Client: The surface my nanobody covers on the cell division protein SepF, from Acholeplasmataceae, is a strand and the helices beside it.

Target sequence: MARKGFKFTEYKDLTGKQKKKSRSLLTSYDRMKYYTVSYGTEAEIFDIANFVLSGRPVLANFNDIPSKEANQMLSFLAGVVYATEGEICQISDTLFLFARKEEYEDGSLYQYIQDTK

Starting nanobody: QVQLQESGGGLVQPGGSLRLSCAASGSISSIEFMGWYRQAPGKQREQVATINADGDTKYADSVKGRFTISRDNAKNTVYLQMNSLKPEDTAVYYCNALDVISPVLRRLSWGQGTQVTVSS

Folding the sequences together gives this model.
Amino acid sequence: MARKGFKFTEYKDLTGKQKKKSRSLLTSYDRMKYYTVSYGTEAEIFDIANFVLSGRPVLANFNDIPSKEANQMLSFLAGVVYATEGEICQISDTLFLFARKEEYEDGSLYQYIQDTK
Amino acid sequence: QVQLQESGGGLVQPGGSLRLSCAASGSISSIEFMGWYRQAPGKQREQVATINADGDTKYADSVKGRFTISRDNAKNTVYLQMNSLKPEDTAVYYCNALDVISPVLRRLSWGQGTQVTVSS
Repeated sequence: MARKGFKFTEYKDLTGKQKKKSRSLLTSYDRMKYYTVSYGTEAEIFDIANFVLSGRPVLANFNDIPSKEANQMLSFLAGVVYATEGEICQISDTLFLFARKEEYEDGSLYQYIQDTK
Repeated sequence: QVQLQESGGGLVQPGGSLRLSCAASGSISSIEFMGWYRQAPGKQREQVATINADGDTKYADSVKGRFTISRDNAKNTVYLQMNSLKPEDTAVYYCNALDVISPVLRRLSWGQGTQVTVSS
């Protein structure tokens, strides 16, 4: 089951010492890869999957390919993300965030989704 | 897919109040959060207030103490009570929602916006 509701408060809940530790470690948002899908190829599917499986969230833009190819990629990537107990967040018609469960735990990805920037 | 409709905007004098509503309809499954955002002319859209399914809220510093977000879960509706309005609150106010589509998929949806104008 996905997380019960959105966690707002990663930095608000941190003490000064916890904030120093957080800054010395990259957040999931800091490690996020922006990926423009150009052709809808199997190689691009594996690129995105490998980033996700290595612990890098992927913000993928499907604007440049037809919806049929995008949906095929999404079906494969949904399986990958599901196996990690992760989530896919559709931010717009063509912009999708892929990440494992672990990458959502520091709250930085949810803060990004909430800020919509 | 969720559809969002804002209402309650308008023209108000400084110090006045408005109550915005955002109703979610359509194929609604489960909503993880809803929020209010605003965009003034020539500026980037900014978060105003959000509320999650547990009732946890978050506010922009510029509206704390003046604005209150609340949710009626039975109606899938979020409200923004705006008190002590200032000219700098003038903006188009947008509602959004993060809808749970499946165990793995979430979808962010936006409303069309409602204008709030604060002028003497």

Consultant: The structures and binding effects here are all predictions, so experiments might disagree. Numbering is sequential along each chain, with no antibody scheme. The binder's CDR3 forms backbone hydrogen bonds with Ile88 and Gln90 on the target strand, while its Phe33 and Tyr37 rest against a target helix at Gln114.

Client: Would Leu105 to Ile with Arg106 to Lys help or hurt the interaction?

Consultant: Neither, really, in the prediction. Ile105 still touches target Ile88. Lys106 keeps the backbone bonds and the salt bridge to target Glu87, though it loses target Cys89. The starting design remains the current lead.

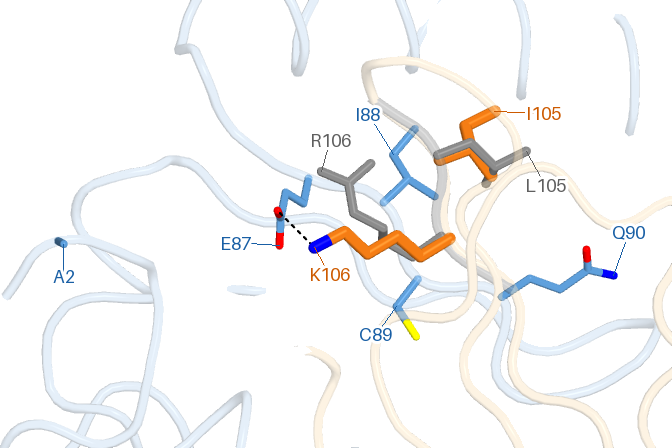
Leu105 to Ile and Arg106 to Lys (old side chains gray, new orange), with target Glu87, Ile88 and Cys89 in blue. In every panel, a dashed line is a polar contact in that particular model; the text counts only contacts that most of the models share.

Client: Can you tell me whether Phe33 to Arg with Leu105 to Phe damages the interface?

Consultant: Yes, predicted binding suffers greatly. Phe33 in CDR1 lies against target Phe6, Ile113 and Gln114, a largely nonpolar patch that may reject a charge. The variant has no reliable placement, however, and its bulkier Phe105 could also matter.

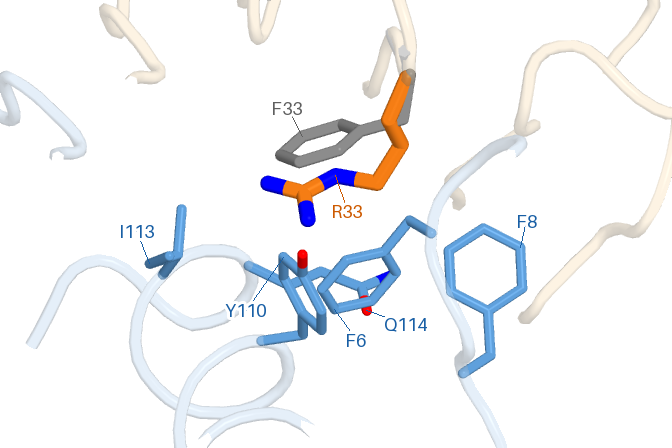
Phe33 to Arg, overlaid on the earlier pose, with target Phe6, Ile113 and Gln114.

Client: Is the variant with Glu32 to Asn and Asp54 to Trp stronger or weaker than the current lead?

Consultant: Weaker, as modelled. It removes a negative charge near target Glu87, which sounds useful, and binder Asp54 has no steady contact to lose. The contacts don't explain this drop, and the new pose is uncertain.

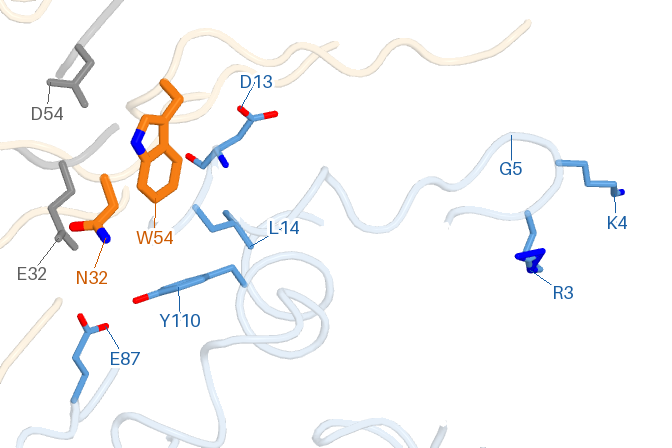
Glu32 to Asn and Asp54 to Trp, with target Arg3, Glu87 and Tyr110.

Client: Would Val104 to Asn with Leu105 to Thr be a gain or a loss?

Consultant: A large predicted loss. Binder Val104 nestles among target Val81, Tyr82 and Ile88, and binder Leu105 also meets Ile88. Polar replacements probably suit this greasy patch poorly, and no convincing complex emerges.

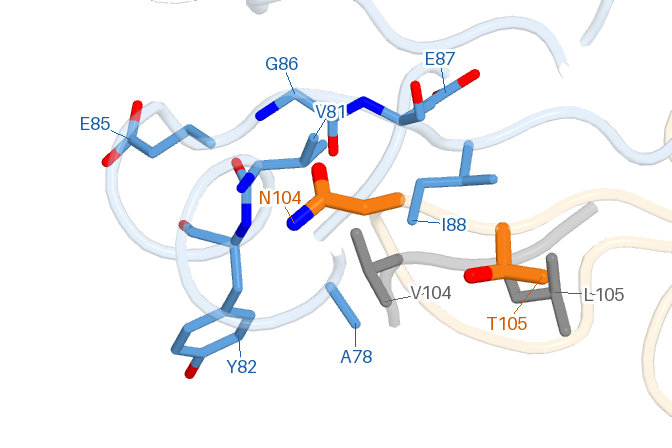
Val104 to Asn and Leu105 to Thr, overlaid on the earlier pose, with target Val81, Tyr82 and Ile88.

Client: Assess whether Val104 to Tyr with Arg107 to Lys damages binding.

Consultant: It does; computed binding falls sharply, leaving the pose unresolved. Tyrosine may be too large for valine's niche, and lysine may not reproduce arginine's hydrogen bond and packing with target Gln90.

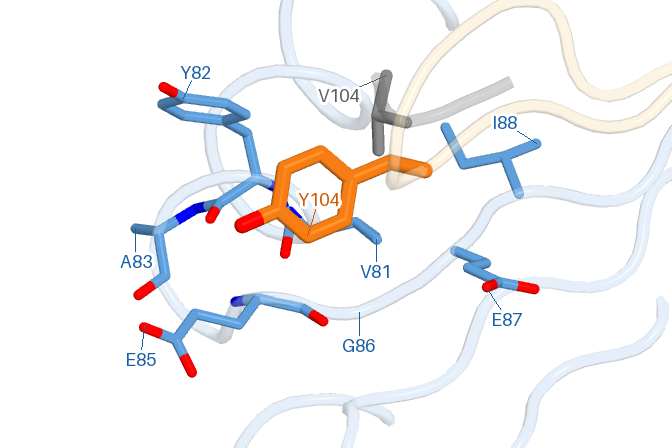
Val104 to Tyr, overlaid on the earlier pose, with target Val81, Tyr82 and Ile88.

Client: I'm deciding whether to order Asp56 to Leu with Arg106 to His. Does it bind better or worse?

Consultant: Far worse, by prediction, with no dependable pose. Binder Asp56 only grazes target Phe8, but Arg106 pairs with target Glu87. Shorter, mostly neutral histidine probably forfeits that salt bridge, though neither mutation is isolated.

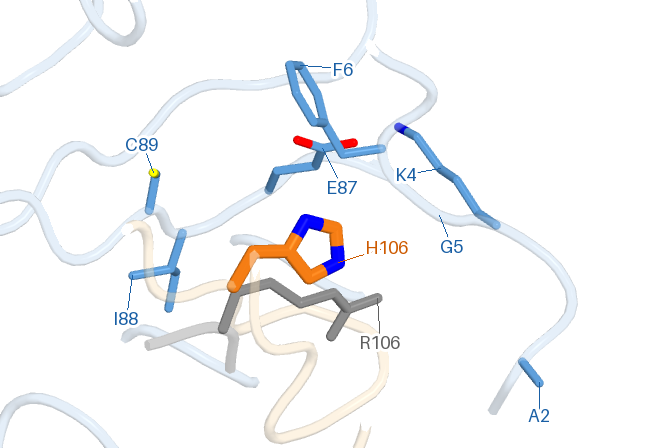
Arg106 to His, with target Glu87, Ile88 and Cys89.

Client: Would Asn52 to Thr with Leu108 to Ile help or hurt?

Consultant: Hurt, the model suggests. Thr52 in CDR2 still touches target Phe8 but lacks asparagine's hydrogen bond to the target's Phe6 backbone. Ile108 keeps its backbone bond while trading target Thr116 for Cys89 and Ile113, and binder Phe33 loses its contact with that isoleucine.

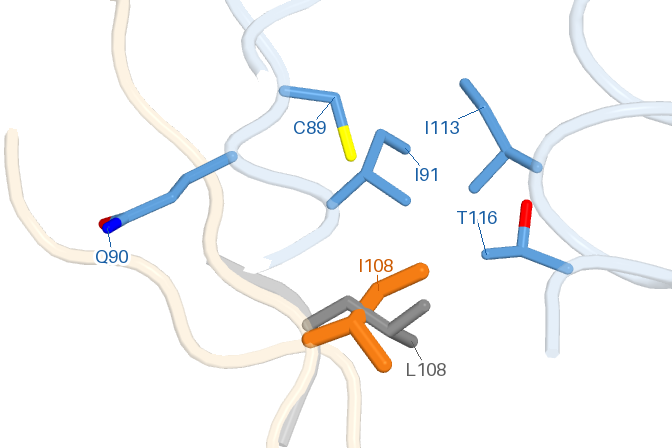
Leu108 to Ile, with target Cys89, Gln90, Ile113 and Thr116.

Client: Can you tell whether Asp54 to Glu with Val104 to Glu damages the interface?

Consultant: Yes, binding is expected to suffer badly, and the binder's position becomes unclear. The change at 54 is conservative, so the likelier cause is a charge entering the nonpolar patch around target Val81.

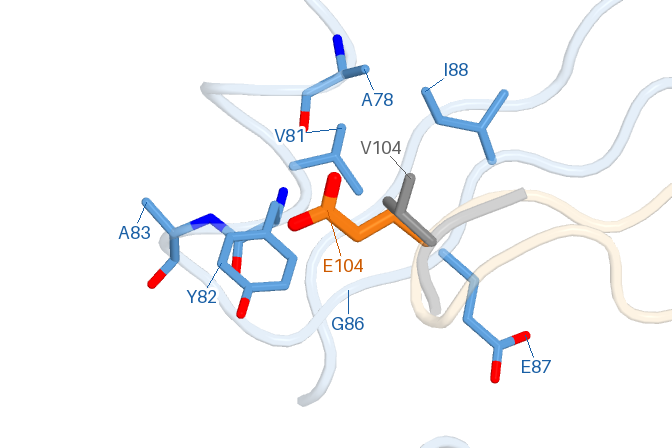
Val104 to Glu, overlaid on the earlier pose, with target Val81, Tyr82 and Ile88.

Client: Is Ile51 to Thr with Arg107 to Phe stronger or weaker than the current lead?

Consultant: Much weaker in the prediction, with no trustworthy placement. Phenylalanine's ring cannot replace arginine's hydrogen bond to target Gln90. Binder Ile51 only brushes target Phe8, though replacing it might unsettle CDR2.

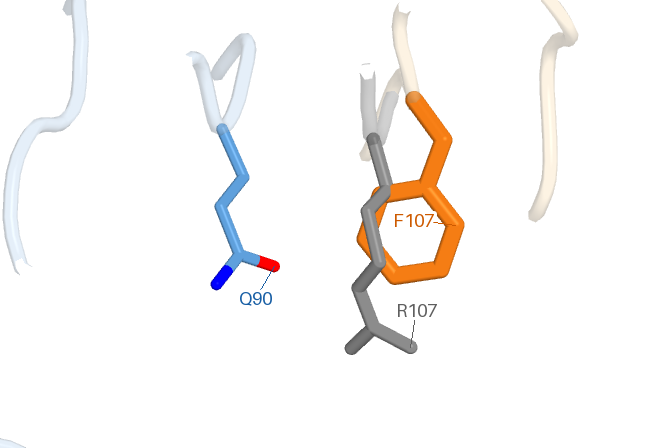
Arg107 to Phe, with target Gln90.

Client: Would Val104 to Ile with Leu108 to Val be a gain or a loss?

Consultant: A modelled loss. The backbone bonds survive, but Ile104 exchanges packing against target Val81 and Ile88 for Arg3 and Ala78, and Val108 moves from target Thr116 to Ile91. Binder Phe33 and Arg106 also lose packing against target Ile113 and Glu87, respectively. Shape seems to matter even among similar side chains.

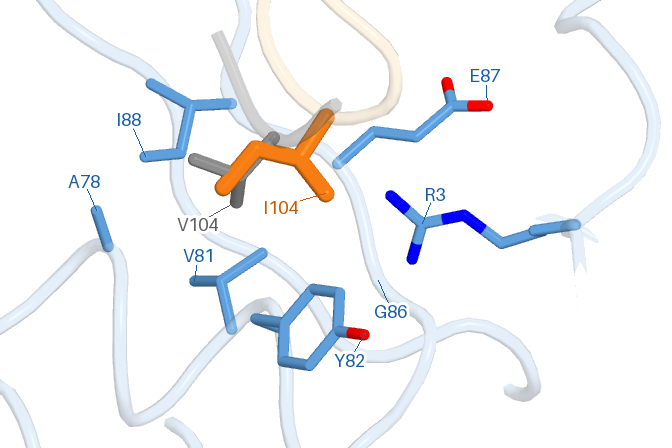
Val104 to Ile, with target Arg3, Ala78, Val81, Tyr82 and Ile88.

Client: Assess whether Ile51 to Phe with Leu105 to Met damages binding.

Consultant: It doesn't; predicted binding improves. The binder shifts, and Phe51 meets target Phe6 while making a backbone hydrogen bond to target Gln114. Met105 stays on target Ile88, and binder Leu108 gains target Ile113. Either mutation could be responsible, and both carry forward in the current lead.

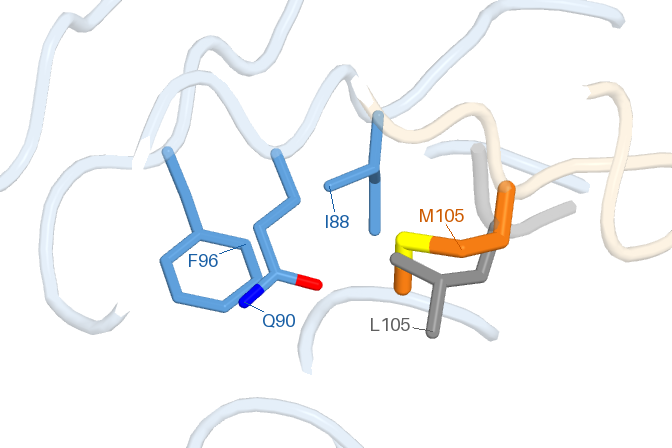
Leu105 to Met, with target Ile88, Gln90 and Phe96.

Client: I'm considering ordering Ala53 to Trp with Leu108 to Tyr. Better or worse than the current lead?

Consultant: Far worse, as computed, and without a credible pose. Binder Leu108 now fits against target Ile91 and Ile113, where tyrosine may be too bulky. Tryptophan could also crowd the spot where Ala53 skims target Tyr11.

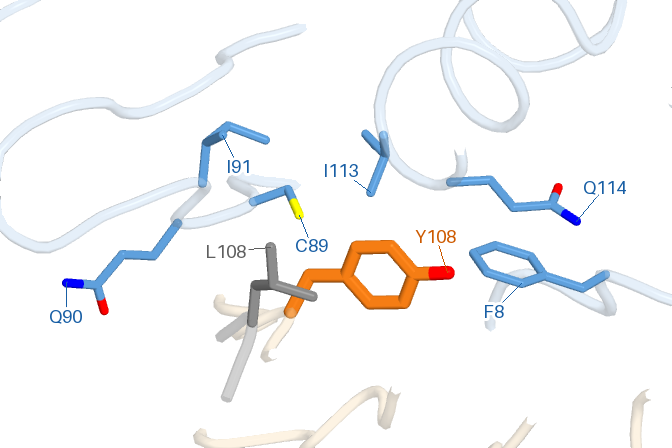
Leu108 to Tyr, with target Gln90, Ile91 and Ile113.

Client: Would Phe33 to Ile with Ala53 to Met help or hurt?

Consultant: Hurt, according to the prediction. Both positions have only glancing contacts in the current lead. Both replacements reach target Tyr110, and Ile33 also meets target Gln114, but the binder moves and its Phe51 loses the backbone bond to Gln114. The added packing apparently fails to repay the rearrangement.

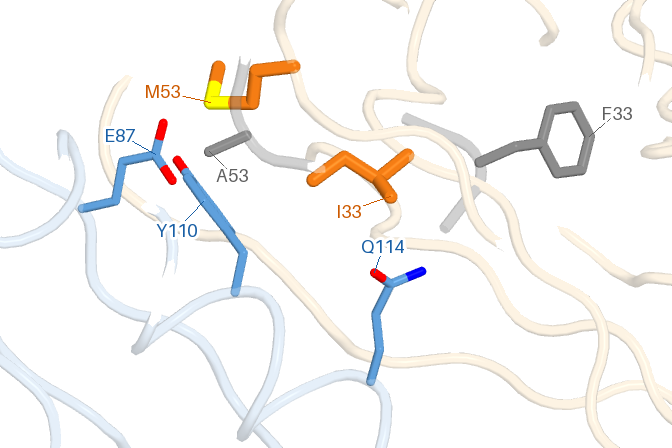
Phe33 to Ile and Ala53 to Met, the old binder overlaid on the new pose, with target Tyr110 and Gln114.

Client: Can you tell me whether Ser30 to Ala with Phe51 to Asp damages the interface?

Consultant: No, binding is predicted to hold. Ala30 loses a faint contact with target Lys4, and Asp51 gives up target Phe6 and Gln114. In the shifted pose, binder Lys58 hydrogen-bonds to target Gln111, perhaps compensating. Phe51 therefore looks dispensable, though the current lead stays unchanged.

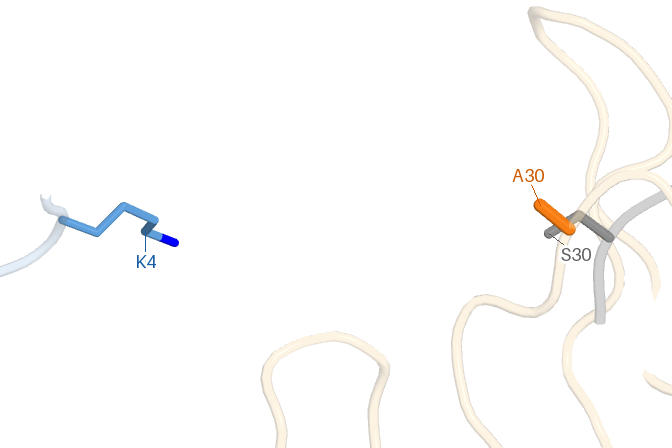
Ser30 to Ala, with target Lys4.

Client: Is Ile31 to Val with Arg106 to Tyr a stronger or weaker binder?

Consultant: Much weaker, as modelled, with no settled placement. Binder Ile31 merely skirts target Gly5 and Phe6, so the likelier cost is losing the salt bridge to target Glu87. That fits the lysine and histidine variants at 106.

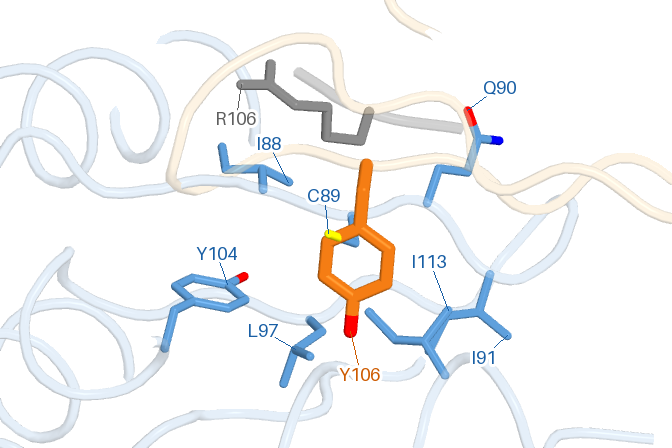
Arg106 to Tyr, overlaid on the earlier pose, with target Ile88, Cys89 and Gln90.

Client: Before I order Ser30 to Trp with Asp56 to Ser, does it bind better or worse?

Consultant: Better; predicted binding improves, and this becomes the current lead. The pose shifts, but neither new side chain touches the target steadily, and the old ones offer only Ser30's brush with target Lys4. The contacts leave this gain unexplained.

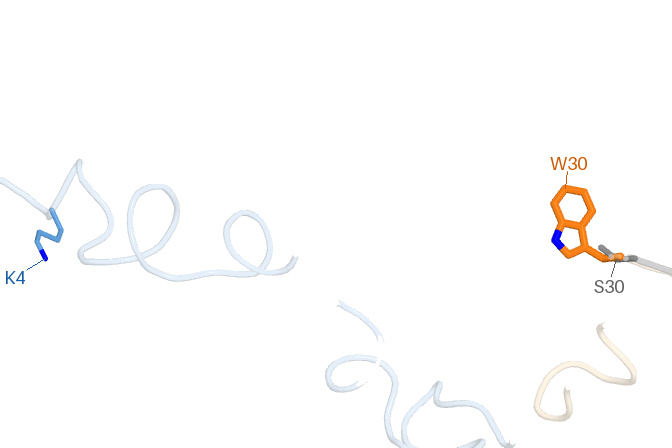
Ser30 to Trp, with target Lys4.

Client: Which design comes out best overall?

Consultant: That one, with this sequence: QVQLQESGGGLVQPGGSLRLSCAASGSISWIEFMGWYRQAPGKQREQVATFNADGSTKYADSVKGRFTISRDNAKNTVYLQMNSLKPEDTAVYYCNALDVISPVMRRLSWGQGTQVTVSS

It carries Ser30 to Trp, Ile51 to Phe, Asp56 to Ser and Leu105 to Met. Its predicted binding is far better than the starting design's, with moderate confidence in the modelled interface.

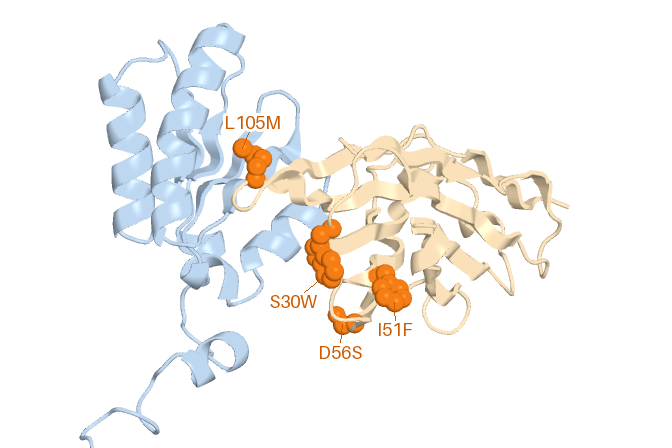
The final complex, target pale blue and binder pale orange, with side chains that differ from the start as orange spheres.

Client: So what does this target want from a binder?

Consultant: The predictions favor a CDR3 whose backbone pairs with target Ile88 and Gln90. Along that loop, they favor compact, nonpolar Val104 against target Val81 and Tyr82, methionine or an aliphatic residue at 105, a long positive side chain at 106 for target Glu87, Arg107 against target Gln90, and Leu108 against target Ile91 and Ile113. Alongside, binder Phe33, Tyr37 and Asn52 hold target Gln114, while binder positions 30, 51 and 56 leave room for change.

They disfavor polar or larger residues at 104, aromatics at 106 through 108, and reshaping Leu108. Because the mutations all come in pairs, each single-position preference remains an inference.